# Designing a nanobody against a HEAT repeat protein

The target was a HEAT repeat domain-containing protein from Chloroflexota, possibly a single domain of it.

Target sequence: MLGCAGINGYMPDKRVIEYHLSRLHDRSPAARIKAIRELGLLGDPATLEPLQVIFKNDPDAEVRKAAQDAGRAIFLKQREQSSAS

Starting nanobody, numbered sequentially along the chain: EVQLVESGGGVVQPGGSLRLSCAASGSTFNIIYEAWYRQAPGKQRELVALISILGYIKSADSVKGRFTISRVNAKDTVYLQMNSLRPEDTALYYCYMSRYVDGTTEDYWGQGTLVTVSS

Predicted complex (target, then binder):
Amino acid sequence: MLGCAGINGYMPDKRVIEYHLSRLHDRSPAARIKAIRELGLLGDPATLEPLQVIFKNDPDAEVRKAAQDAGRAIFLKQREQSSAS
Amino acid sequence: EVQLVESGGGVVQPGGSLRLSCAASGSTFNIIYEAWYRQAPGKQRELVALISILGYIKSADSVKGRFTISRVNAKDTVYLQMNSLRPEDTALYYCYMSRYVDGTTEDYWGQGTLVTVSS
Repeated sequence: MLGCAGINGYMPDKRVIEYHLSRLHDRSPAARIKAIRELGLLGDPATLEPLQVIFKNDPDAEVRKAAQDAGRAIFLKQREQSSAS
Repeated sequence: EVQLVESGGGVVQPGGSLRLSCAASGSTFNIIYEAWYRQAPGKQRELVALISILGYIKSADSVKGRFTISRVNAKDTVYLQMNSLRPEDTALYYCYMSRYVDGTTEDYWGQGTLVTVSS
């Protein structure tokens, strides 16, 4: 898939994040949810703002819930990395 | 560059209520979360409540059911509604914001507003 950078100690490749961000506009709610979940796993705080837009505006309730869940996961990962516990 | 200004602190009797406000100005985008912390005399600063940008809320056990954090995005303002106040809630209350800018986390603190609960 994408490949060059390792995951530990390195932010996810910007191209991987941009790929999933582009899929947030897919006609299929299932495809949007999958992209949202991938962004949640990647854990980059830069994606919180696009996820907030989805949470506020997406017509599909399950997509909105997925955006909120992904945002929570990103937030919790960020606190874990900064708190040393 | 963000500036946080707290207001609403004061002196109140036990059982009373106060609402703290934190107005943010400057570059208030890319927020990760906002929070209220407090520091009582002789104690370490502790988290009171936080609210993430997507609405996840966490509160200290000592204030659950009594304090409610909320955010009004249109005003760039975070509130702490404090009900059923107790003498042990006496502290300097600080507003906090975390932003993510250009791959780094930036921390912003207000100057604090004093809450005194005494008869």

All structures and binding effects here are model predictions, and experiments might show something different.

## CDR2 and the target's helices

The first variant was Tyr56Asp, at a CDR2 tyrosine that lay against the target's Arg72, Phe75 and Leu76. With this replacement, predicted binding fell sharply. The binder could no longer be placed reliably, probably because a small carboxylate could not cover the greasy surface as a ring had.

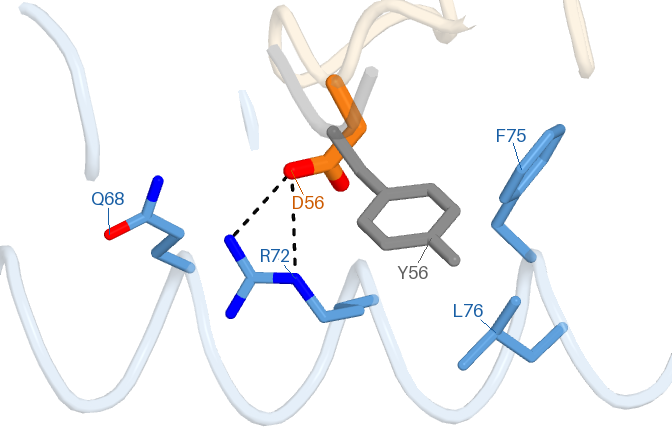
Tyr56Asp near the target's Arg72, Phe75 and Leu76, with the old side chain gray, the new one orange and target residues blue. Each close-up shows one of several predicted models, with close polar atoms joined by dashes; the discussion ignores those that don't recur across predictions.

Lys58Glu reversed a positive CDR2 charge that sat close to the target's Arg79. Against the starting design, predicted binding was stronger. Glu58 formed a salt bridge with Arg79, presumably turning repulsion into attraction, and this variant became the working design.

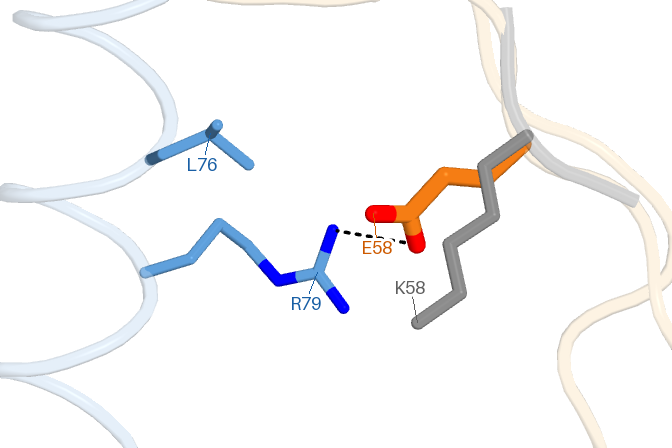
Lys58Glu beside the target's Leu76 and Arg79.

Gly55Asp added a side chain at a CDR2 position with no consistent target contact. It was expected to strengthen the complex, and it joined Glu58 in the working design. Asp55 rested against the target's Phe55, while the binder's Leu54 gained contact with Leu48 and Ala67, suggesting a better-seated loop.

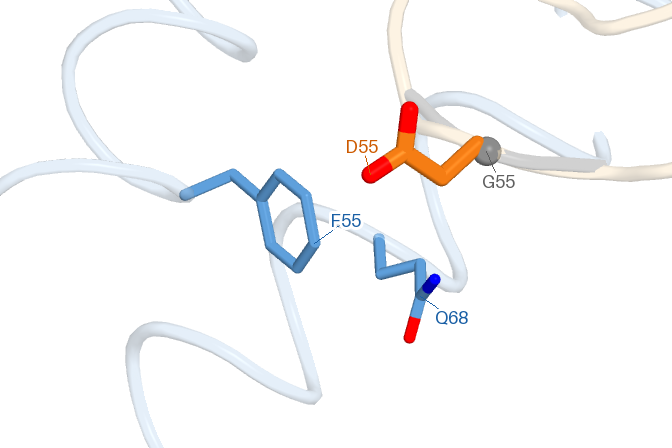
Gly55Asp with the target's Phe55 and Gln68.

## The loops around the core

Tyr56Trp enlarged the ring lying on the target's Arg72, Phe75 and Leu76, while Tyr100Leu replaced a CDR3 ring on its Pro45 and Ala46. This variant was predicted to bind far less tightly than the working design. Leu100 kept its partners and the binder's Thr105 gained a hydrogen bond to Gln78, but Trp56 missed Leu76, and Leu54 lost Leu48 and Gly71. The larger ring may have displaced CDR2, though neither replacement was tested alone.

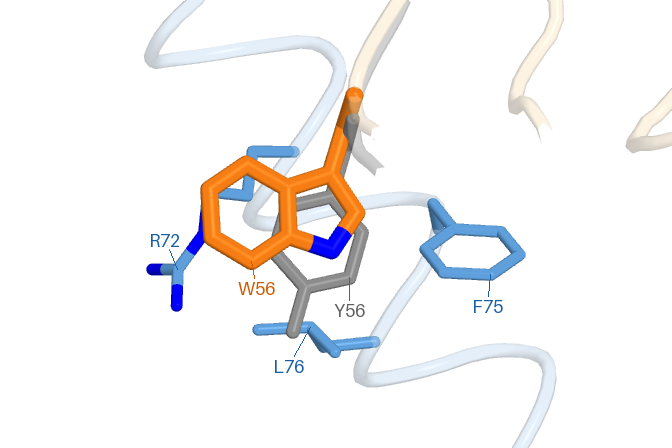
Tyr56Trp against the target's Arg72, Phe75 and Leu76.

Phe29Asn changed a CDR1 residue that only grazed the target's Glu49. Predicted binding stayed about level, and the working design was kept. Asn29 was equally peripheral, so the ring apparently added little, and Leu54 lost the target's Leu48 without evident cost.

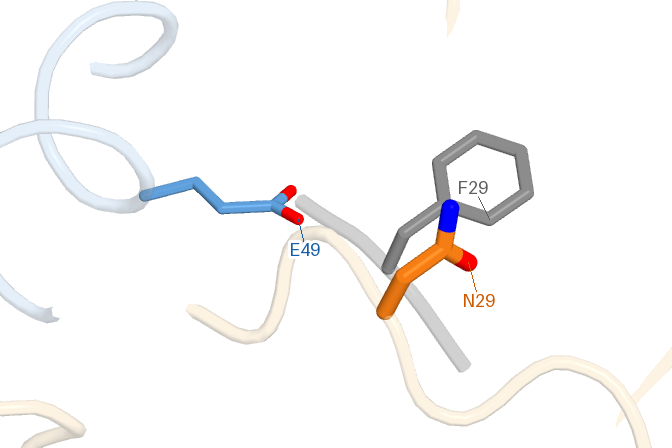
Phe29Asn near the target's Glu49.

Leu54Lys altered the CDR2 residue nestled among the target's Leu48, Leu51, Gln52, Phe55, Ala67, Gln68 and Gly71, with a backbone hydrogen bond to Gln68. Compared with the working design, computed binding was far weaker. No dependable arrangement emerged, plausibly because burying a charge in this largely nonpolar pocket was too costly.

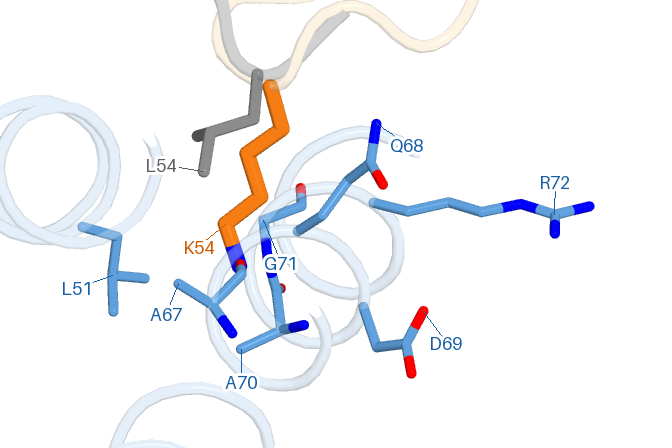
Leu54Lys laid onto the earlier design's pose, among the target's Leu51, Ala67, Gln68 and Gly71.

Tyr100Gln and Thr105Ser changed CDR3, where the tyrosine covered the target's Pro45 and Ala46 and the threonine brushed Gln78. The pair was expected to weaken the complex greatly. Gln100 held only Pro45, Ser105 made no lasting contact, and Leu54 lost Ala67. Losing the ring's broad surface was a plausible cause, but the two effects could not be separated.

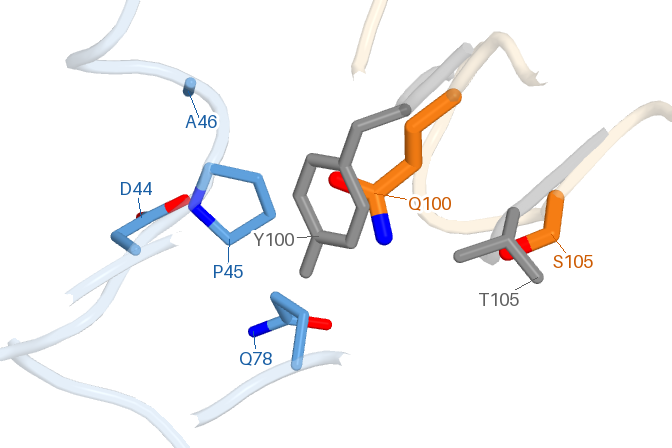
Tyr100Gln and Thr105Ser with the target's Pro45, Ala46 and Gln78.

## Around the target's Phe55 and Phe75

Leu50Val shortened a CDR2 side chain touching the target's Phe75. The variant was predicted to bind less tightly than the working design. Val50 still reached Phe75, but the binder's Ile32 lost that ring, Leu54 lost Ala67 and Tyr56 lost Leu76. Leucine's length seemed to support the surrounding fit.

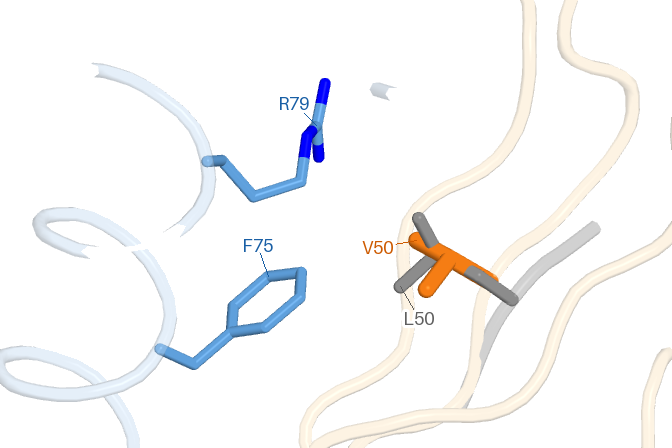
Leu50Val near the target's Phe75 and Arg79.

Asp55Ile put a branched hydrocarbon where the binder's aspartate met the target's Phe55. With it, predicted binding dropped steeply. Ile55 only skimmed Phe55 and Gln68, and Leu54 lost Leu48 and Ala67, although Thr105 gained a hydrogen bond to Gln78. Perhaps this loop needed a backbone shape that glycine and aspartate adopt more readily than isoleucine.

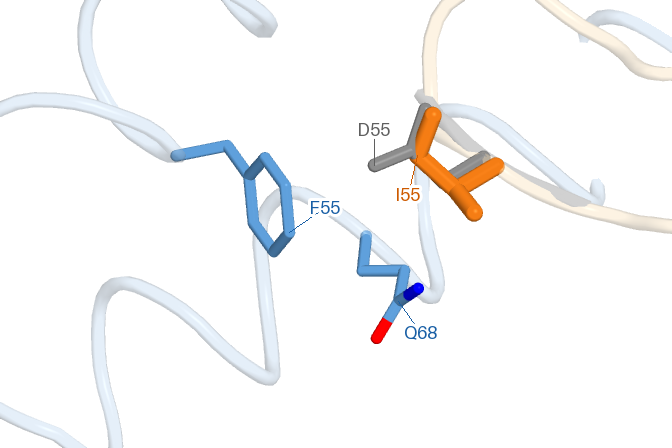
Asp55Ile with the target's Phe55 and Gln68.

Ser52Ala removed a CDR2 hydroxyl beside the target's Phe75, and Tyr56Thr removed the ring spanning Arg72, Phe75 and Leu76. Relative to the working design, predicted binding was much weaker. The model found no trustworthy placement. Loss of the ring echoed Tyr56Asp, but the missing serine hydroxyl could also have mattered.

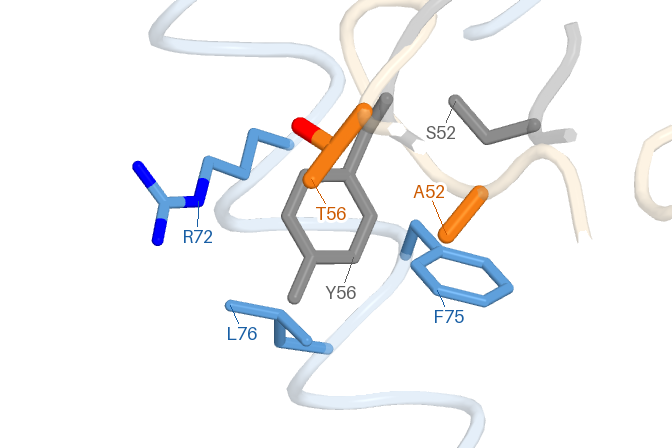
Tyr56Thr and Ser52Ala laid onto the earlier design's pose, by the target's Arg72, Phe75 and Leu76.

## Across the three loops

Ile53Val trimmed a CDR2 contact with the target's Leu48 and Gln52, while Tyr100His put a smaller ring over Pro45 and Ala46. Together they were expected to weaken the complex. Both kept their partners, and Val53 added a backbone hydrogen bond to Gln52, though Leu54 lost Leu48. Reduced nonpolar surface at either site might have been responsible.

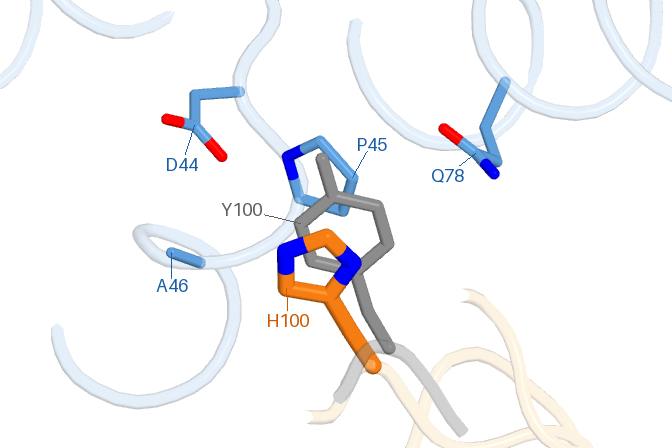
Tyr100His near the target's Pro45 and Ala46.

Asn30Gly changed a CDR1 residue with a backbone hydrogen bond to the target's Glu49, and Leu54Trp enlarged the side chain in the pocket by Leu51, Phe55 and Ala67. The variant was predicted to bind far less tightly than the working design. Its position on the target was uncertain. Tryptophan probably overfilled the pocket, although glycine may also have loosened CDR1.

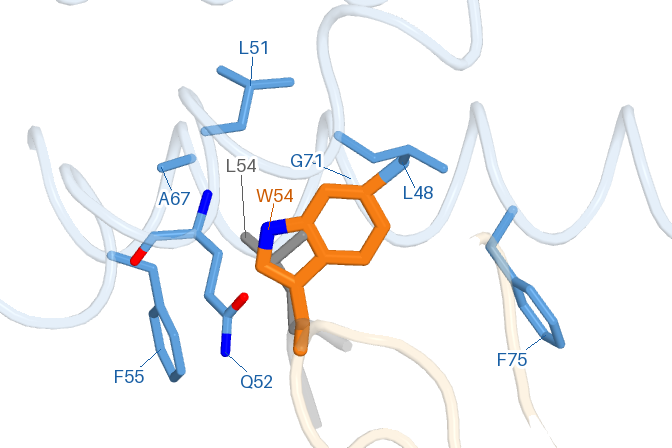
Leu54Trp among the target's Leu48, Leu51, Phe55, Ala67 and Gly71.

Ile32Tyr enlarged a CDR1 contact with the target's Leu48 and Phe75, while Glu58Gln neutralized the salt-bridge partner of Arg79. With both in place, computed binding fell a long way. Tyr32 additionally reached Gln78 and Arg79 and hydrogen-bonded to the target backbone, and Ile53 gained a backbone hydrogen bond to Gln52. However, Gln58 only brushed Leu76 and Arg79, and Leu54 lost Ala67 and Gly71. The new contacts apparently could not offset the lost charge pair, a shifted CDR2, or both.

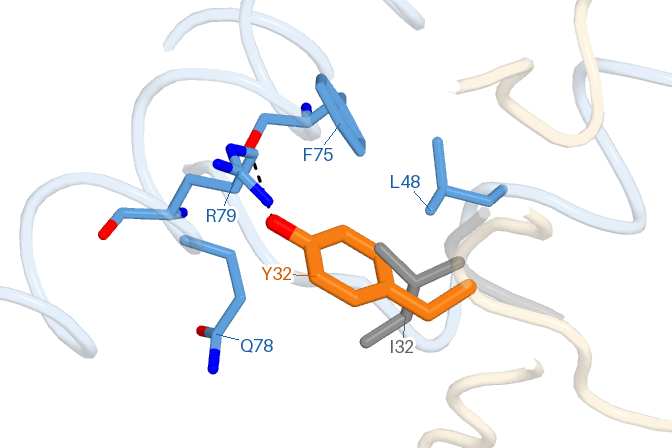
Ile32Tyr with the target's Leu48, Phe75, Gln78 and Arg79.

## CDR2 side chains and the rim

Ser52Gly removed the small binder side chain touching the target's Phe75. Against the working design, predicted binding was far weaker. No well-defined complex resulted, perhaps because glycine left a gap and made CDR2 too flexible.

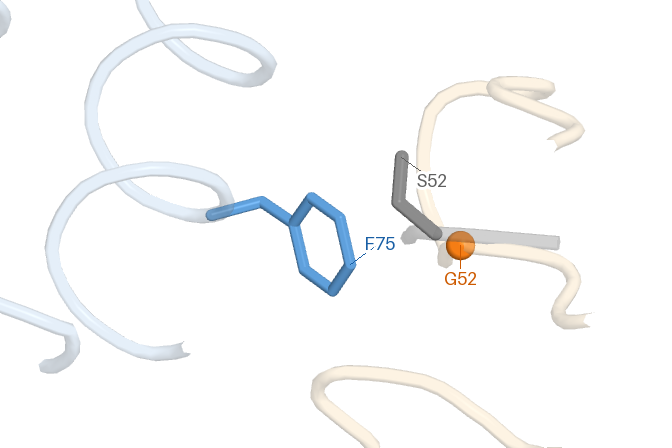
Ser52Gly beside the target's Phe75.

Ile53Met put a longer, flexible chain where the binder met the target's Leu48 and Gln52. It was expected to weaken the complex. Met53 touched Gln52 and made a backbone hydrogen bond to it, but both Met53 and Leu54 lost Leu48. Isoleucine's compact shape probably covered that leucine better.

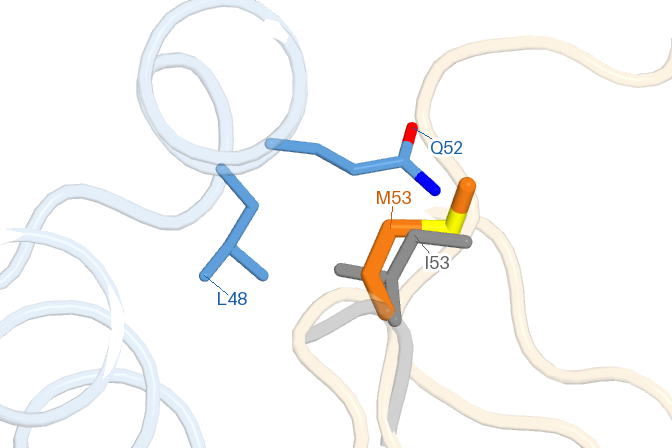
Ile53Met with the target's Leu48 and Gln52.

Tyr100Leu returned at the target's Pro45 and Ala46, now with Thr105Tyr at the CDR3 position that grazed Gln78. The variant was predicted to bind less tightly than the working design. Leu100 kept its partners and Tyr105 leaned on Gln78, but Leu54 lost Ala67 and Gly71. A gain at the rim may have come at the pocket's expense, with either replacement to blame.

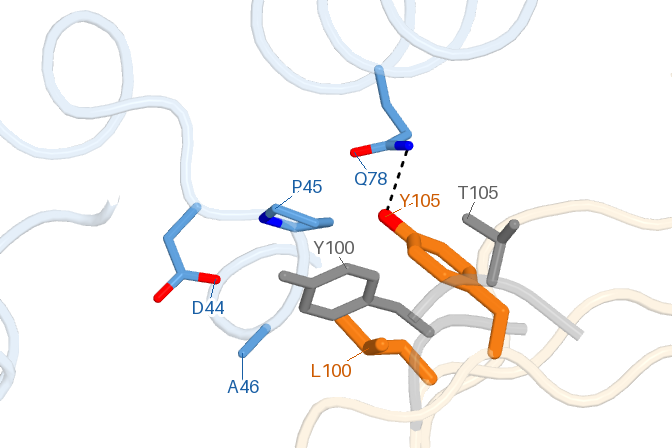
Tyr100Leu and Thr105Tyr near the target's Pro45, Ala46 and Gln78.

Ser52Thr added a methyl group beside the target's Phe75, while Ser98Gln changed a CDR3 residue with no regular target contact. With these replacements, predicted binding rose, and both entered the working design. Thr52 stayed against Phe75 and Gln98 remained off the target. The binder's Ile53 gained a backbone hydrogen bond to Gln52, while Leu54 lost Leu48 and Gly71. Threonine may have steadied the loop, but an indirect contribution from Gln98 could not be excluded.

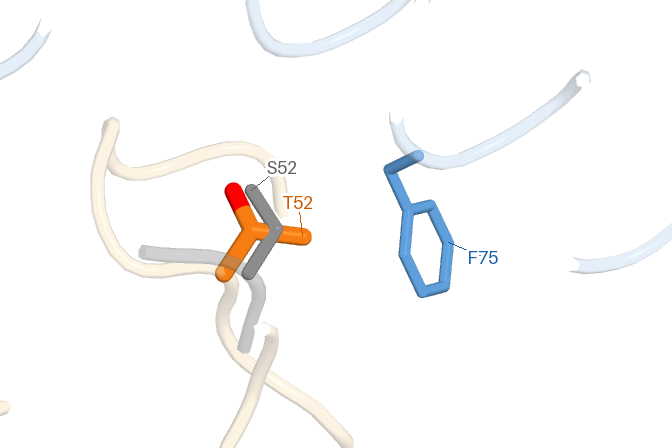
Ser52Thr against the target's Phe75.

Phe29Ser shrank the CDR1 residue at the fringe of the target's Glu49. Compared with the working design, predicted binding was about equivalent, and the replacement was not kept. Ser29 also only grazed Glu49, again suggesting that this side chain mattered little.

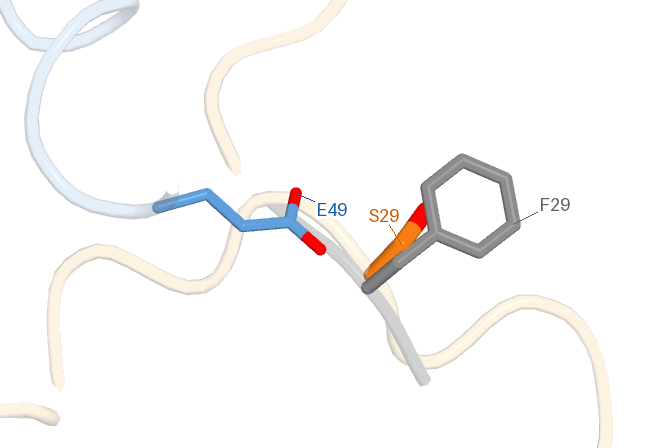
Phe29Ser near the target's Glu49.

Thr52Ser and Asp55Gly restored the starting residues facing the target's Phe75 and Phe55, respectively, leaving Gln98 in place. They were expected to weaken the complex. Ser52 still met Phe75, but Gly55 made no stable contact. The binder's Ile53 lost its hydrogen bond, Leu54 traded side-chain contact with Ala67 and Gln68 for Gly71, and Ile32 gained Gln78. This fitted the earlier benefit of Asp55, without isolating the role of Thr52.

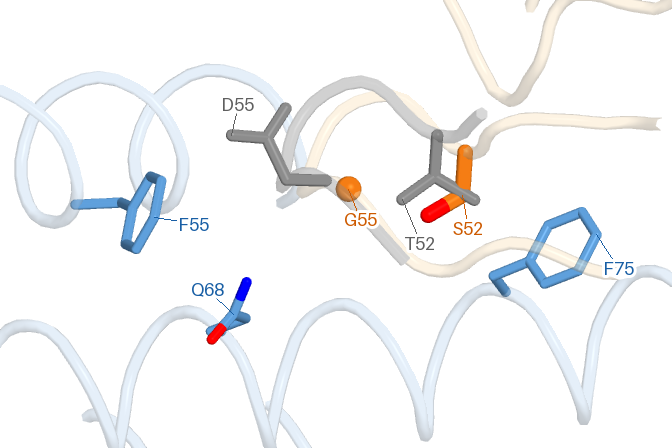
Thr52Ser and Asp55Gly with the target's Phe55, Gln68 and Phe75.

## The whole interface

The best design carried Ser52Thr, Gly55Asp, Lys58Glu and Ser98Gln. It was predicted to bind far better than the starting nanobody, with a confidently modelled interface.

Final sequence: EVQLVESGGGVVQPGGSLRLSCAASGSTFNIIYEAWYRQAPGKQRELVALITILDYIESADSVKGRFTISRVNAKDTVYLQMNSLRPEDTALYYCYMQRYVDGTTEDYWGQGTLVTVSS

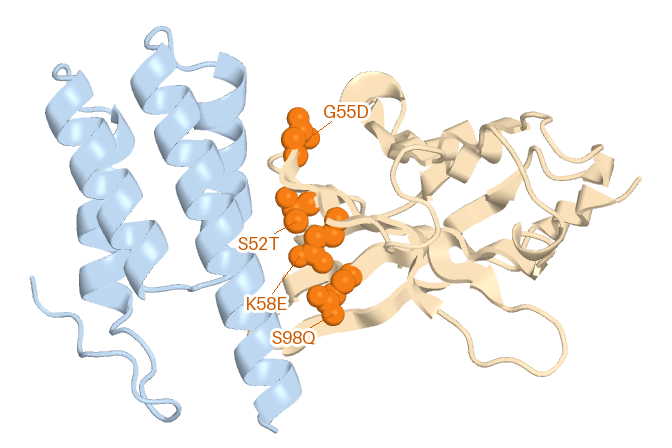
The final complex, with the target pale blue, the binder pale orange and side chains that differ from the start as orange spheres.

The predictions favored an interface carried mainly by CDR2. The binder's Leu54 filled the pocket by the target's Leu51, Phe55 and Ala67, and Ile53 covered Leu48 and Gln52, so both positions called for medium-sized, branched nonpolar side chains. The target's Phe75 was best surrounded by Ile32, Tyr33, Leu50, a small hydroxyl-bearing residue at 52 and the ring of Tyr56. Aspartate suited binder position 55, and glutamate at 58 paired with the target's Arg79. At the rim, Asn30 made a backbone hydrogen bond to Glu49, and tyrosine remained the choice at 100, although its alternatives were tried only alongside other replacements. Position 29 tolerated small polar residues.

The predictions argued against charge or great bulk at binder position 54, losing the tyrosine at 56, a positive charge at 58, glycine at 52, isoleucine at 55, methionine at 53 and a shorter side chain at 50. They favored a close fit in CDR2 over extra contacts at the edges.